A helical minibinder against a Berkelbacteria PEBP family protein

A single proline stands out in this site, set in a proline-rich loop with little to offer but its nonpolar ring and the backbone around it. It belongs to a PEBP family protein from Candidatus Berkelbacteria, the target for a 65-residue minibinder. All structures here are models, so every outcome and effect on binding is a prediction rather than a measurement.

The target sequence, which may be one domain of the protein: MKLVSSDFQNNGELPAKFTCDGEGIWPNLQWSEFPAETKSFTFYLYDPDAPSGNFIHWFLINIPKEIVEIKSDEKPTCDELSNSSGKVGWYPPCPPSGKHRYVFEIFALSVEKLNISEIKNKTDLSSYILDSAQIIGLYQRK

The starting binder: QYSEKEEKIAKEYVEYYKKDNPEAETFDFNKAKDSLIEFLIMNGVEDAEKKVEVYEKMIKEYFGQ

In silico complex, binder last:
Amino acid sequence: MKLVSSDFQNNGELPAKFTCDGEGIWPNLQWSEFPAETKSFTFYLYDPDAPSGNFIHWFLINIPKEIVEIKSDEKPTCDELSNSSGKVGWYPPCPPSGKHRYVFEIFALSVEKLNISEIKNKTDLSSYILDSAQIIGLYQRK
Amino acid sequence: QYSEKEEKIAKEYVEYYKKDNPEAETFDFNKAKDSLIEFLIMNGVEDAEKKVEVYEKMIKEYFGQ
């Protein structure tokens, strides 16, 4: 499975337009080369460099198997779960100190639908994951 | 007037701020606000956006403002 962006390269700099220092929109993301038995996708964006541990910036489940792209600032068909602020949706990168890794992950799942009320973290997906891919953007405020 | 938890969080943020701004003699709240809010969320502060100005005041006191 592969995950790429037209807006940044893996381990490259995340443009400021996708952060609190710009428009705060999300980048383009596209995935491919997933198992034929895939029934749905889950998308997960987190910051492993947060002092408190992993900070969840965006968590999408129930993306239909026909959807293979998240267009910049255009939400796909999905169910959005809470980010680490306790709100639903996209929380722009805004690292409090230093350069942080922003890990964009896509999971190919063996089930068509997850029950929203049963999913709190990506670890709840473990039994359904067929394949996964990631792309990492780096960002430090000026 | 501040709780021990609030003071600990503010002090930790000052250390992070000084690490990125080693020559700073004042706290630039307008620049730091969104990062301070995220830091408060990371530390379990409820309603961080509403409380951020309490932390602004406390952090400015550490800088003698």

That proline is the target's Pro96. The binder's second helix lies across it, touching it with Ser35, Phe39 and Met42, while Glu38 and Ile41 rest on the target's aromatic residues Phe55 and Tyr91. From the first helix, Tyr16 and Asp20 reach the target's Ser97, and from the third, Glu49 forms a salt bridge with the target's Lys87. Each variant is made from the best design so far, which we will call the template, and is compared with it. All mutations are in the binder.

We begin with serine 35 to leucine, which ranks far lower than the template. In the middle of the second helix, the serine sits against the target's Pro96 and hydrogen bonds to both Arg141 and the backbone of Pro95. The variant has no reliable docked model, so its contacts cannot be read. Leucine has no hydroxyl and needs much more room, which probably makes it a poor match for this polar spot.

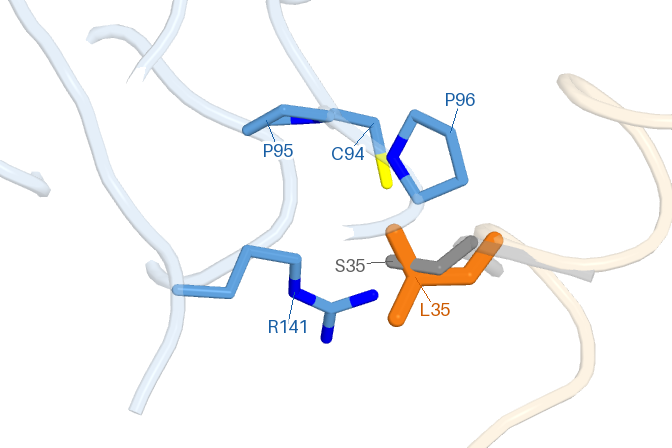
Serine 35 to leucine beside the target's Pro95, Pro96 and Arg141, with the old side chain in gray, the new one in orange and target residues in blue. Throughout, dashed lines are the polar contacts of just the one model drawn; the text follows the consensus of the predictions, so the two can differ.

Alanine 32 to arginine, together with isoleucine 37 to tyrosine, also ranks far lower. Both positions are on the second helix at the fringe of the interface, where the alanine grazes the target's Arg141 and the isoleucine grazes Tyr91. No convincing complex emerges. A new positive charge might repel Arg141, or the added ring might crowd Tyr91, but the two effects cannot be separated.

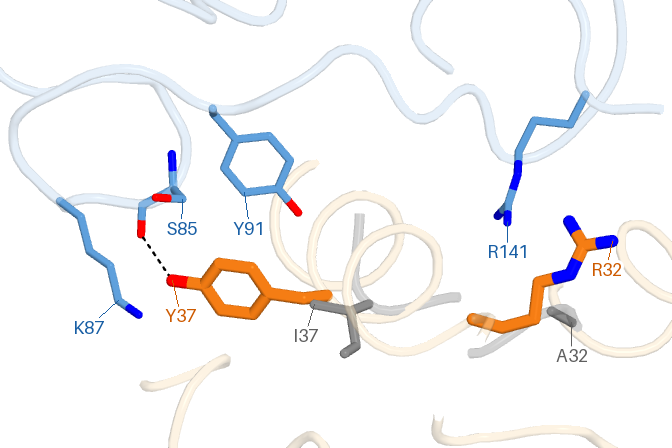
Alanine 32 to arginine and isoleucine 37 to tyrosine, with the target's Lys87, Tyr91 and Arg141.

Changing glutamate 38 to aspartate drops the design far down the ranking. The glutamate lies against the target's Phe55, Tyr91 and Cys94 and hydrogen bonds to the Cys94 backbone, though it also comes close to the like charge of Asp47. With aspartate, the binder's placement becomes uncertain. It keeps the charge but is one methylene shorter, so it plausibly retains the cost while losing the reach to those partners.

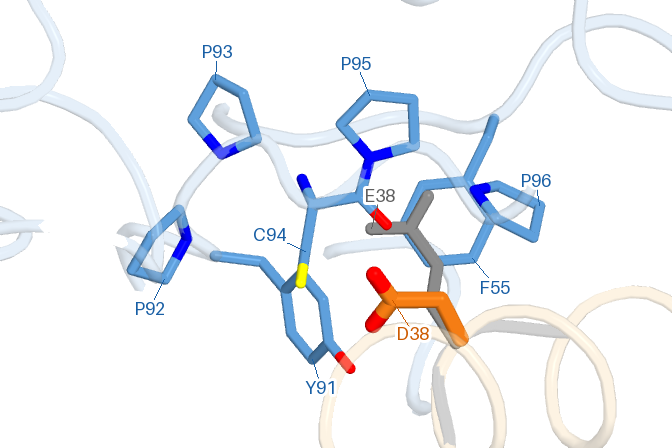
Glutamate 38 to aspartate, overlaid on the template's pose, with the target's Phe55, Tyr91 and Cys94.

A variant carrying aspartate 20 to serine ranks far below the template. From the first helix, the aspartate touches the target's Ser97 and hydrogen bonds to it and to the backbone of Gly98. The serine variant finds no dependable pose. A carboxylate is a good acceptor for loop hydroxyls and backbone amides, and a shorter, neutral side chain may be unable to stand in for it.

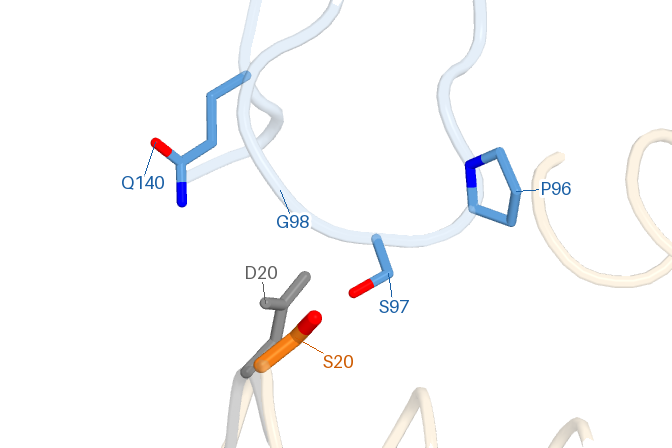
Aspartate 20 to serine, overlaid on the template's pose, near the target's Ser97 and Gly98.

Next is aspartate 34 to tyrosine, and it ranks much lower. This position on the second helix rests against the target's Cys20, with no hydrogen bond to lose. The variant cannot be placed with confidence, and a reasonable guess is that the large ring does not fit where the short aspartate does.

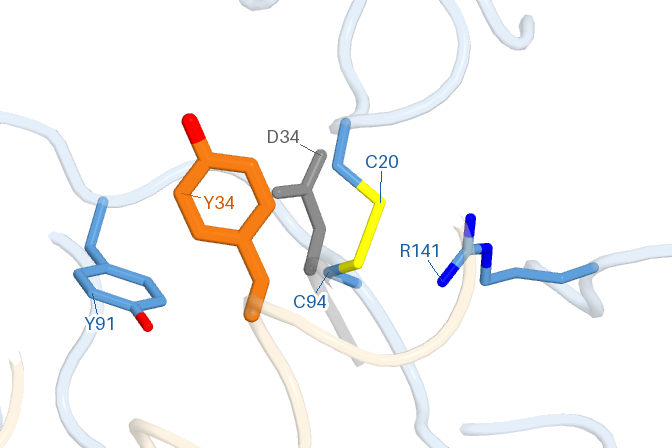
Aspartate 34 to tyrosine, with the target's Cys20, Tyr91 and Cys94.

With aspartate 20 to glutamate, the ranking again falls a long way. The carboxylate that serves the target's Ser97 and Gly98 is still present, yet the modelled complex is no longer trustworthy. Charge alone is evidently not enough. The extra methylene may make the acid harder to position against the loop.

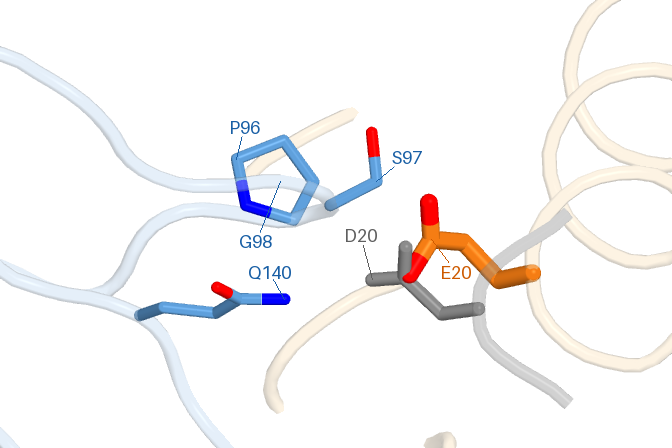
Aspartate 20 to glutamate beside the target's Ser97 and Gly98.

Glutamate 38 to histidine, paired with isoleucine 41 to phenylalanine, ranks far lower. The original residues are about a helical turn apart and share the target's Phe55 and Tyr91, with the isoleucine also reaching Ser85. There is no credible pose to inspect. Putting rigid rings at both positions could overfill that surface, although either mutation alone might be responsible.

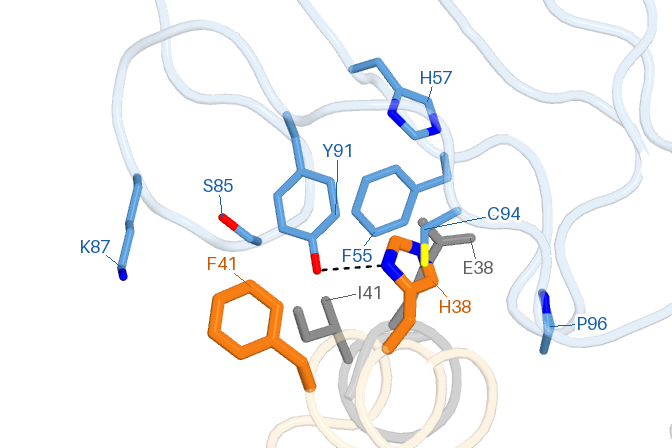
Glutamate 38 to histidine and isoleucine 41 to phenylalanine, with the target's Phe55, Ser85, Tyr91 and Cys94.

Lysine 31 to histidine ranks higher and becomes the template. Early in the second helix, the lysine hydrogen bonds through its own backbone to the target's Arg141 and also bonds to the backbone of Lys142. In this model histidine keeps the Arg141 bond and loses the other, so the contacts do not explain the gain. One possibility is that a mostly neutral side chain is more comfortable than lysine beside two positively charged target residues.

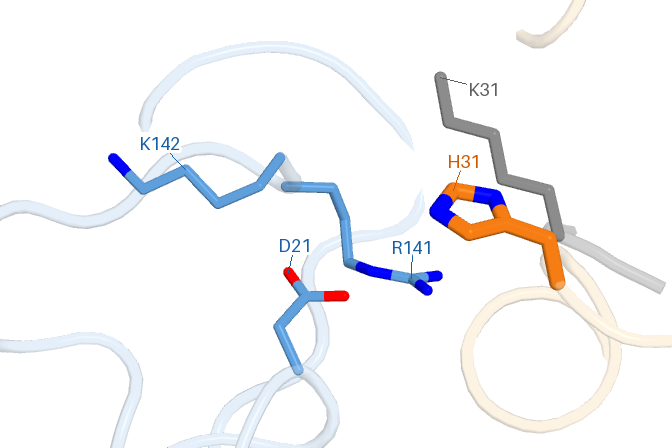
Lysine 31 to histidine, with the target's Arg141 and Lys142.

Methionine 42 to glutamine ranks about level with the template, which stays as it is. The methionine, further along the second helix, covers the target's Ala50, Pro51, Phe55 and Pro96, and its backbone hydrogen bonds to Ser52. Glutamine keeps Ala50, Pro51 and Phe55, leans on Ser52 and bonds to that residue's backbone. It gives up Pro96, however, and the binder's Glu38 slips off Cys94. This looks like an even trade of nonpolar contact for polar contact by a side chain of similar length.

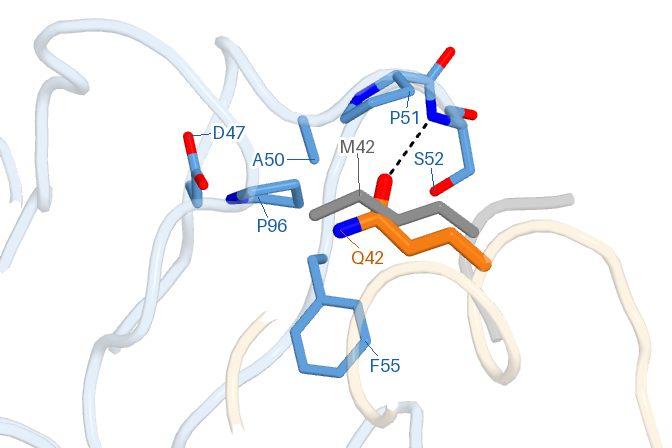
Methionine 42 to glutamine among the target's Ala50, Pro51, Ser52, Phe55 and Pro96.

Combining serine 35 to proline with phenylalanine 39 to tyrosine gives a much lower ranking. The serine supplies hydrogen bonds to the target's Pro95 backbone and Arg141, and the phenylalanine lies on Pro96. The variant has no settled position on the target. Proline removes the hydroxyl and can distort a helix, while tyrosine adds a polar group at a nonpolar contact, so either could be the cause.

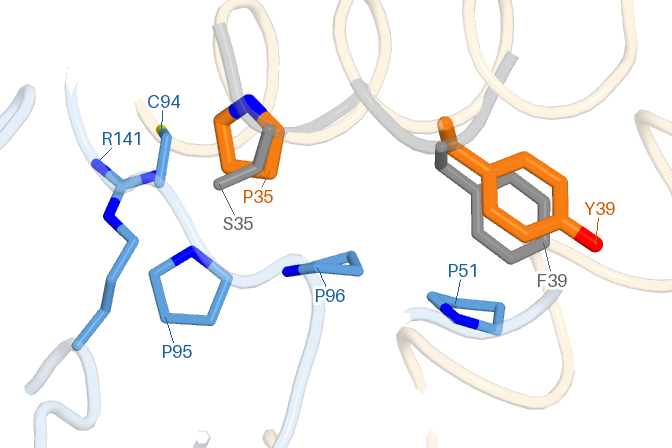
Serine 35 to proline and phenylalanine 39 to tyrosine, with the target's Pro95, Pro96 and Arg141.

Aspartate 20 to proline with glutamate 49 to aspartate likewise ranks far lower. Proline cannot make the aspartate's side-chain hydrogen bonds to the target's Ser97 and Gly98, and the shorter acid on the third helix may struggle to reach Lys87. With no reliable pose, both ideas remain inferences. The other results at position 20 make the proline a suspect but do not clear its partner.

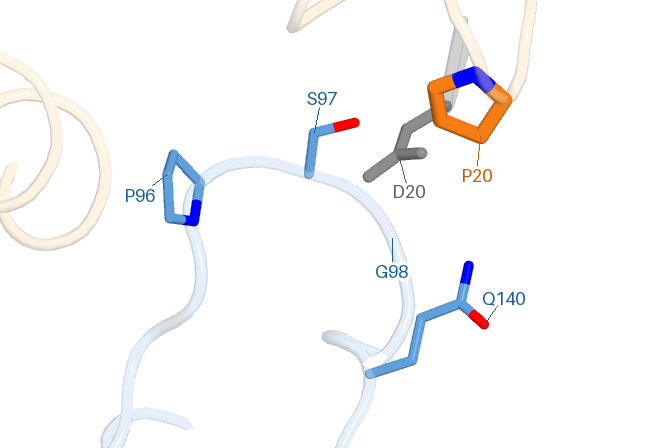
Aspartate 20 to proline, overlaid on the template's pose, near the target's Ser97 and Gly98.

Tyrosine 16 to leucine moves the design higher in the ranking, and it is carried forward along with His31. On the first helix, the tyrosine touches the target's Pro51 and Ser97, whereas leucine touches only Ser97. Losing a contact does not account for an improvement. Leucine favors helices and takes up less space, so it may help the first helix settle against the loop.

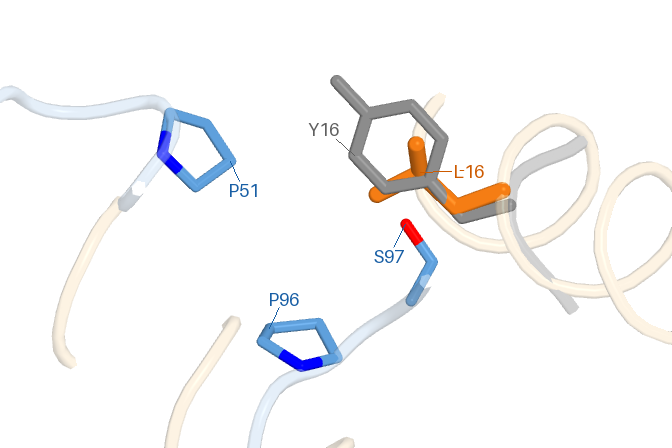
Tyrosine 16 to leucine, with the target's Pro51, Pro96 and Ser97.

Aspartate 34 to proline, made together with glutamate 38 to methionine, ranks higher, and both mutations enter the template. The proline keeps the contact with the target's Cys20. The methionine still lies on Phe55, Tyr91 and Cys94 and now reaches Pro96, while the binder's Ser35 regains the contact with Pro96 that it has in the starting design. The hydrogen bond to the Cys94 backbone is gone, but so is the acid near the target's Asp47. A long, flexible, nonpolar chain makes chemical sense among these rings. Still, neither mutation is tested alone, so the credit belongs to the pair.

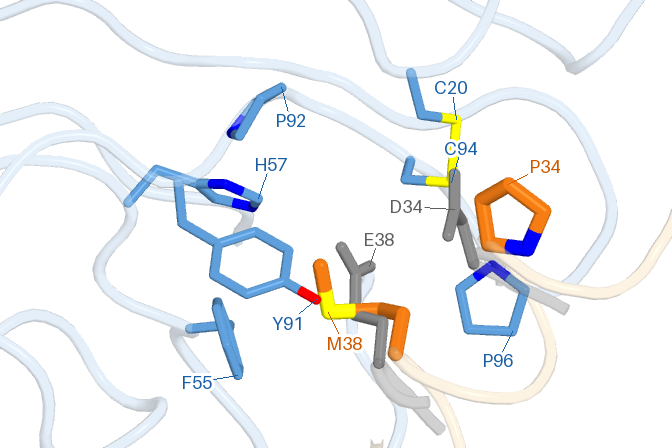
Aspartate 34 to proline and glutamate 38 to methionine, with the target's Cys20, Phe55, Tyr91, Cys94 and Pro96.

Proline 34 to methionine ranks far lower than this template. Both residues touch the target's Cys20, and the contacts offer no reason for the fall. Taken with the tyrosine result, it suggests that this position prefers a compact side chain such as aspartate or proline.

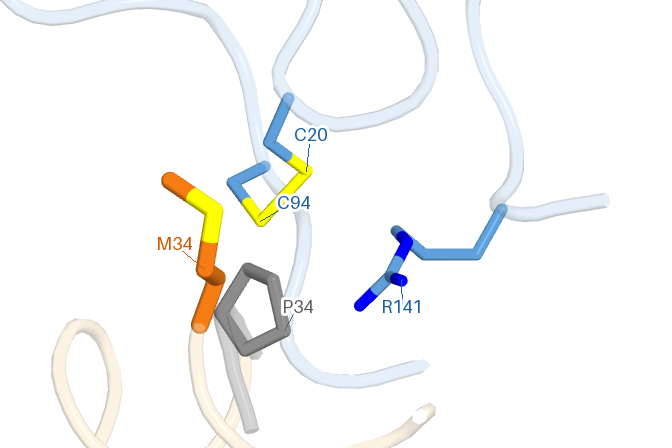
Proline 34 to methionine, with the target's Cys20, Cys94 and Arg141.

Tyrosine 13 to phenylalanine leaves the ranking essentially unchanged, and the template keeps its tyrosine. Either ring, projecting from the first helix, only brushes the target's Pro96. The hydroxyl therefore seems to contribute little.

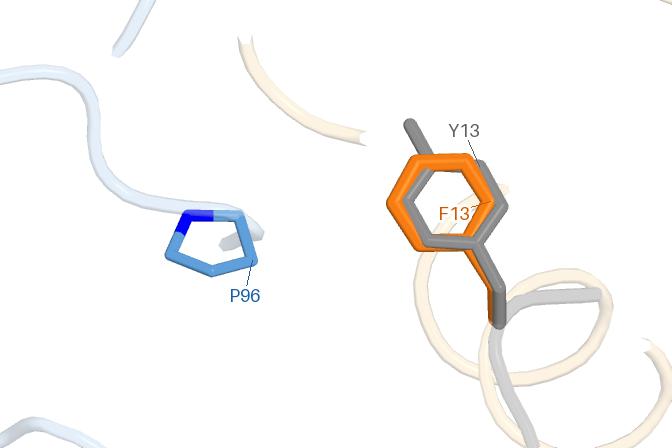
Tyrosine 13 to phenylalanine near the target's Pro96.

Tyrosine 13 to valine plus methionine 42 to leucine ranks far lower. In the template the tyrosine makes only a glancing contact, while the methionine spans the target's Ala50, Pro51, Ser52, Phe55 and Pro96. The variant yields no believable complex. Leucine branches earlier than methionine or glutamine and may fit that surface poorly, but removing the ring at position 13 could equally disturb the binder's own packing.

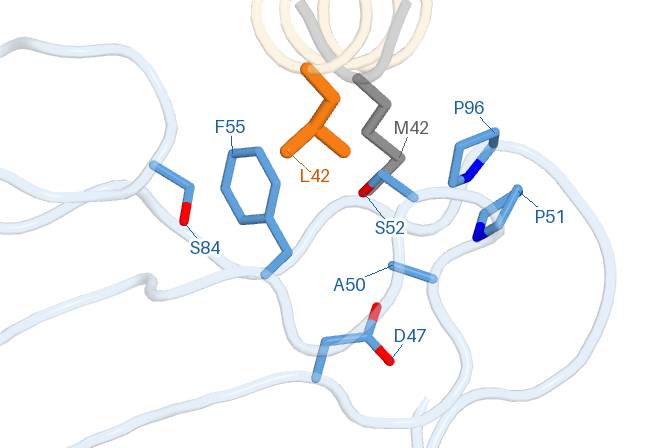
Methionine 42 to leucine, overlaid on the template's pose, with the target's Ala50, Pro51, Ser52, Phe55 and Pro96.

Aspartate 20 to glutamate, now made in the current template, ranks lower, though the drop is less severe than before. This time the complex is interpretable, and glutamate keeps the contact with the target's Ser97 and the hydrogen bond to the Gly98 backbone. The change appears at the binder's Ser35, which loses its bond to the Pro95 backbone and its contact with Pro96, and comes to rest against Arg141. The longer acid may hold on to its own partners by nudging the second helix out of place.

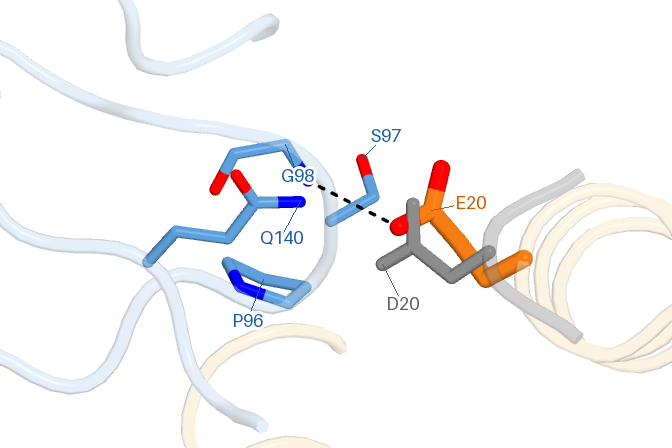
Aspartate 20 to glutamate in the later template, with the target's Pro96, Ser97 and Gly98.

The best design overall carries tyrosine 16 to leucine, lysine 31 to histidine, aspartate 34 to proline and glutamate 38 to methionine. It ranks far higher than the starting binder, and its interface is predicted with confidence. In its model, His31 bonds to the backbone of the target's Lys142 as well as to Arg141, so the earlier loss of that bond is not permanent.

The final sequence: QYSEKEEKIAKEYVELYKKDNPEAETFDFNHAKPSLIMFLIMNGVEDAEKKVEVYEKMIKEYFGQ

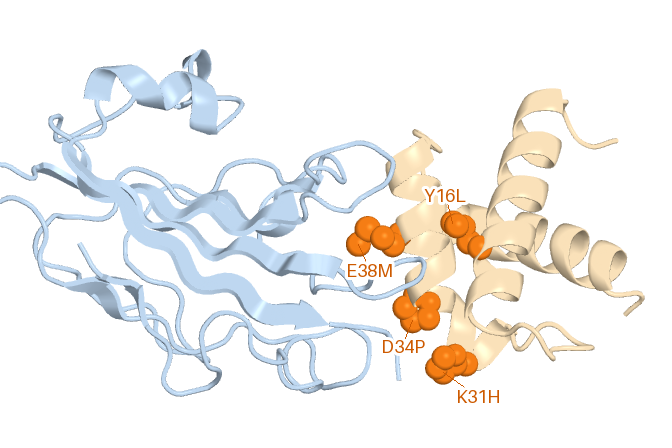
The whole final complex, with the target in pale blue, the binder in pale orange and the side chains that differ from the start as orange spheres.

For this target, the predictions favor a helix that lays nonpolar side chains over Phe55, Tyr91 and Pro96. The binder's Met38, Phe39, Ile41 and Met42 do that job. Position 38 appears to need length and flexibility, with methionine favored in company with Pro34, and position 42 accepts glutamine about as well as methionine. Around this core the models prefer small polar residues: serine at 35 for the target's Pro95 backbone and Arg141, and aspartate at 20 for the loop at Ser97 and Gly98. At the edges they favor leucine over tyrosine at 16, histidine over lysine at 31 and a compact residue at 34. Glu49 retains its salt bridge to the target's Lys87, though it is never tested alone.

The predictions argue against bulk at binder positions 34 and 35, a shortened acid at 38, and replacing Asp20, even with glutamate. More tentatively, because the evidence comes from paired mutations, they discourage rings at both 38 and 41 and enlarging the fringe residues 32 and 37 together.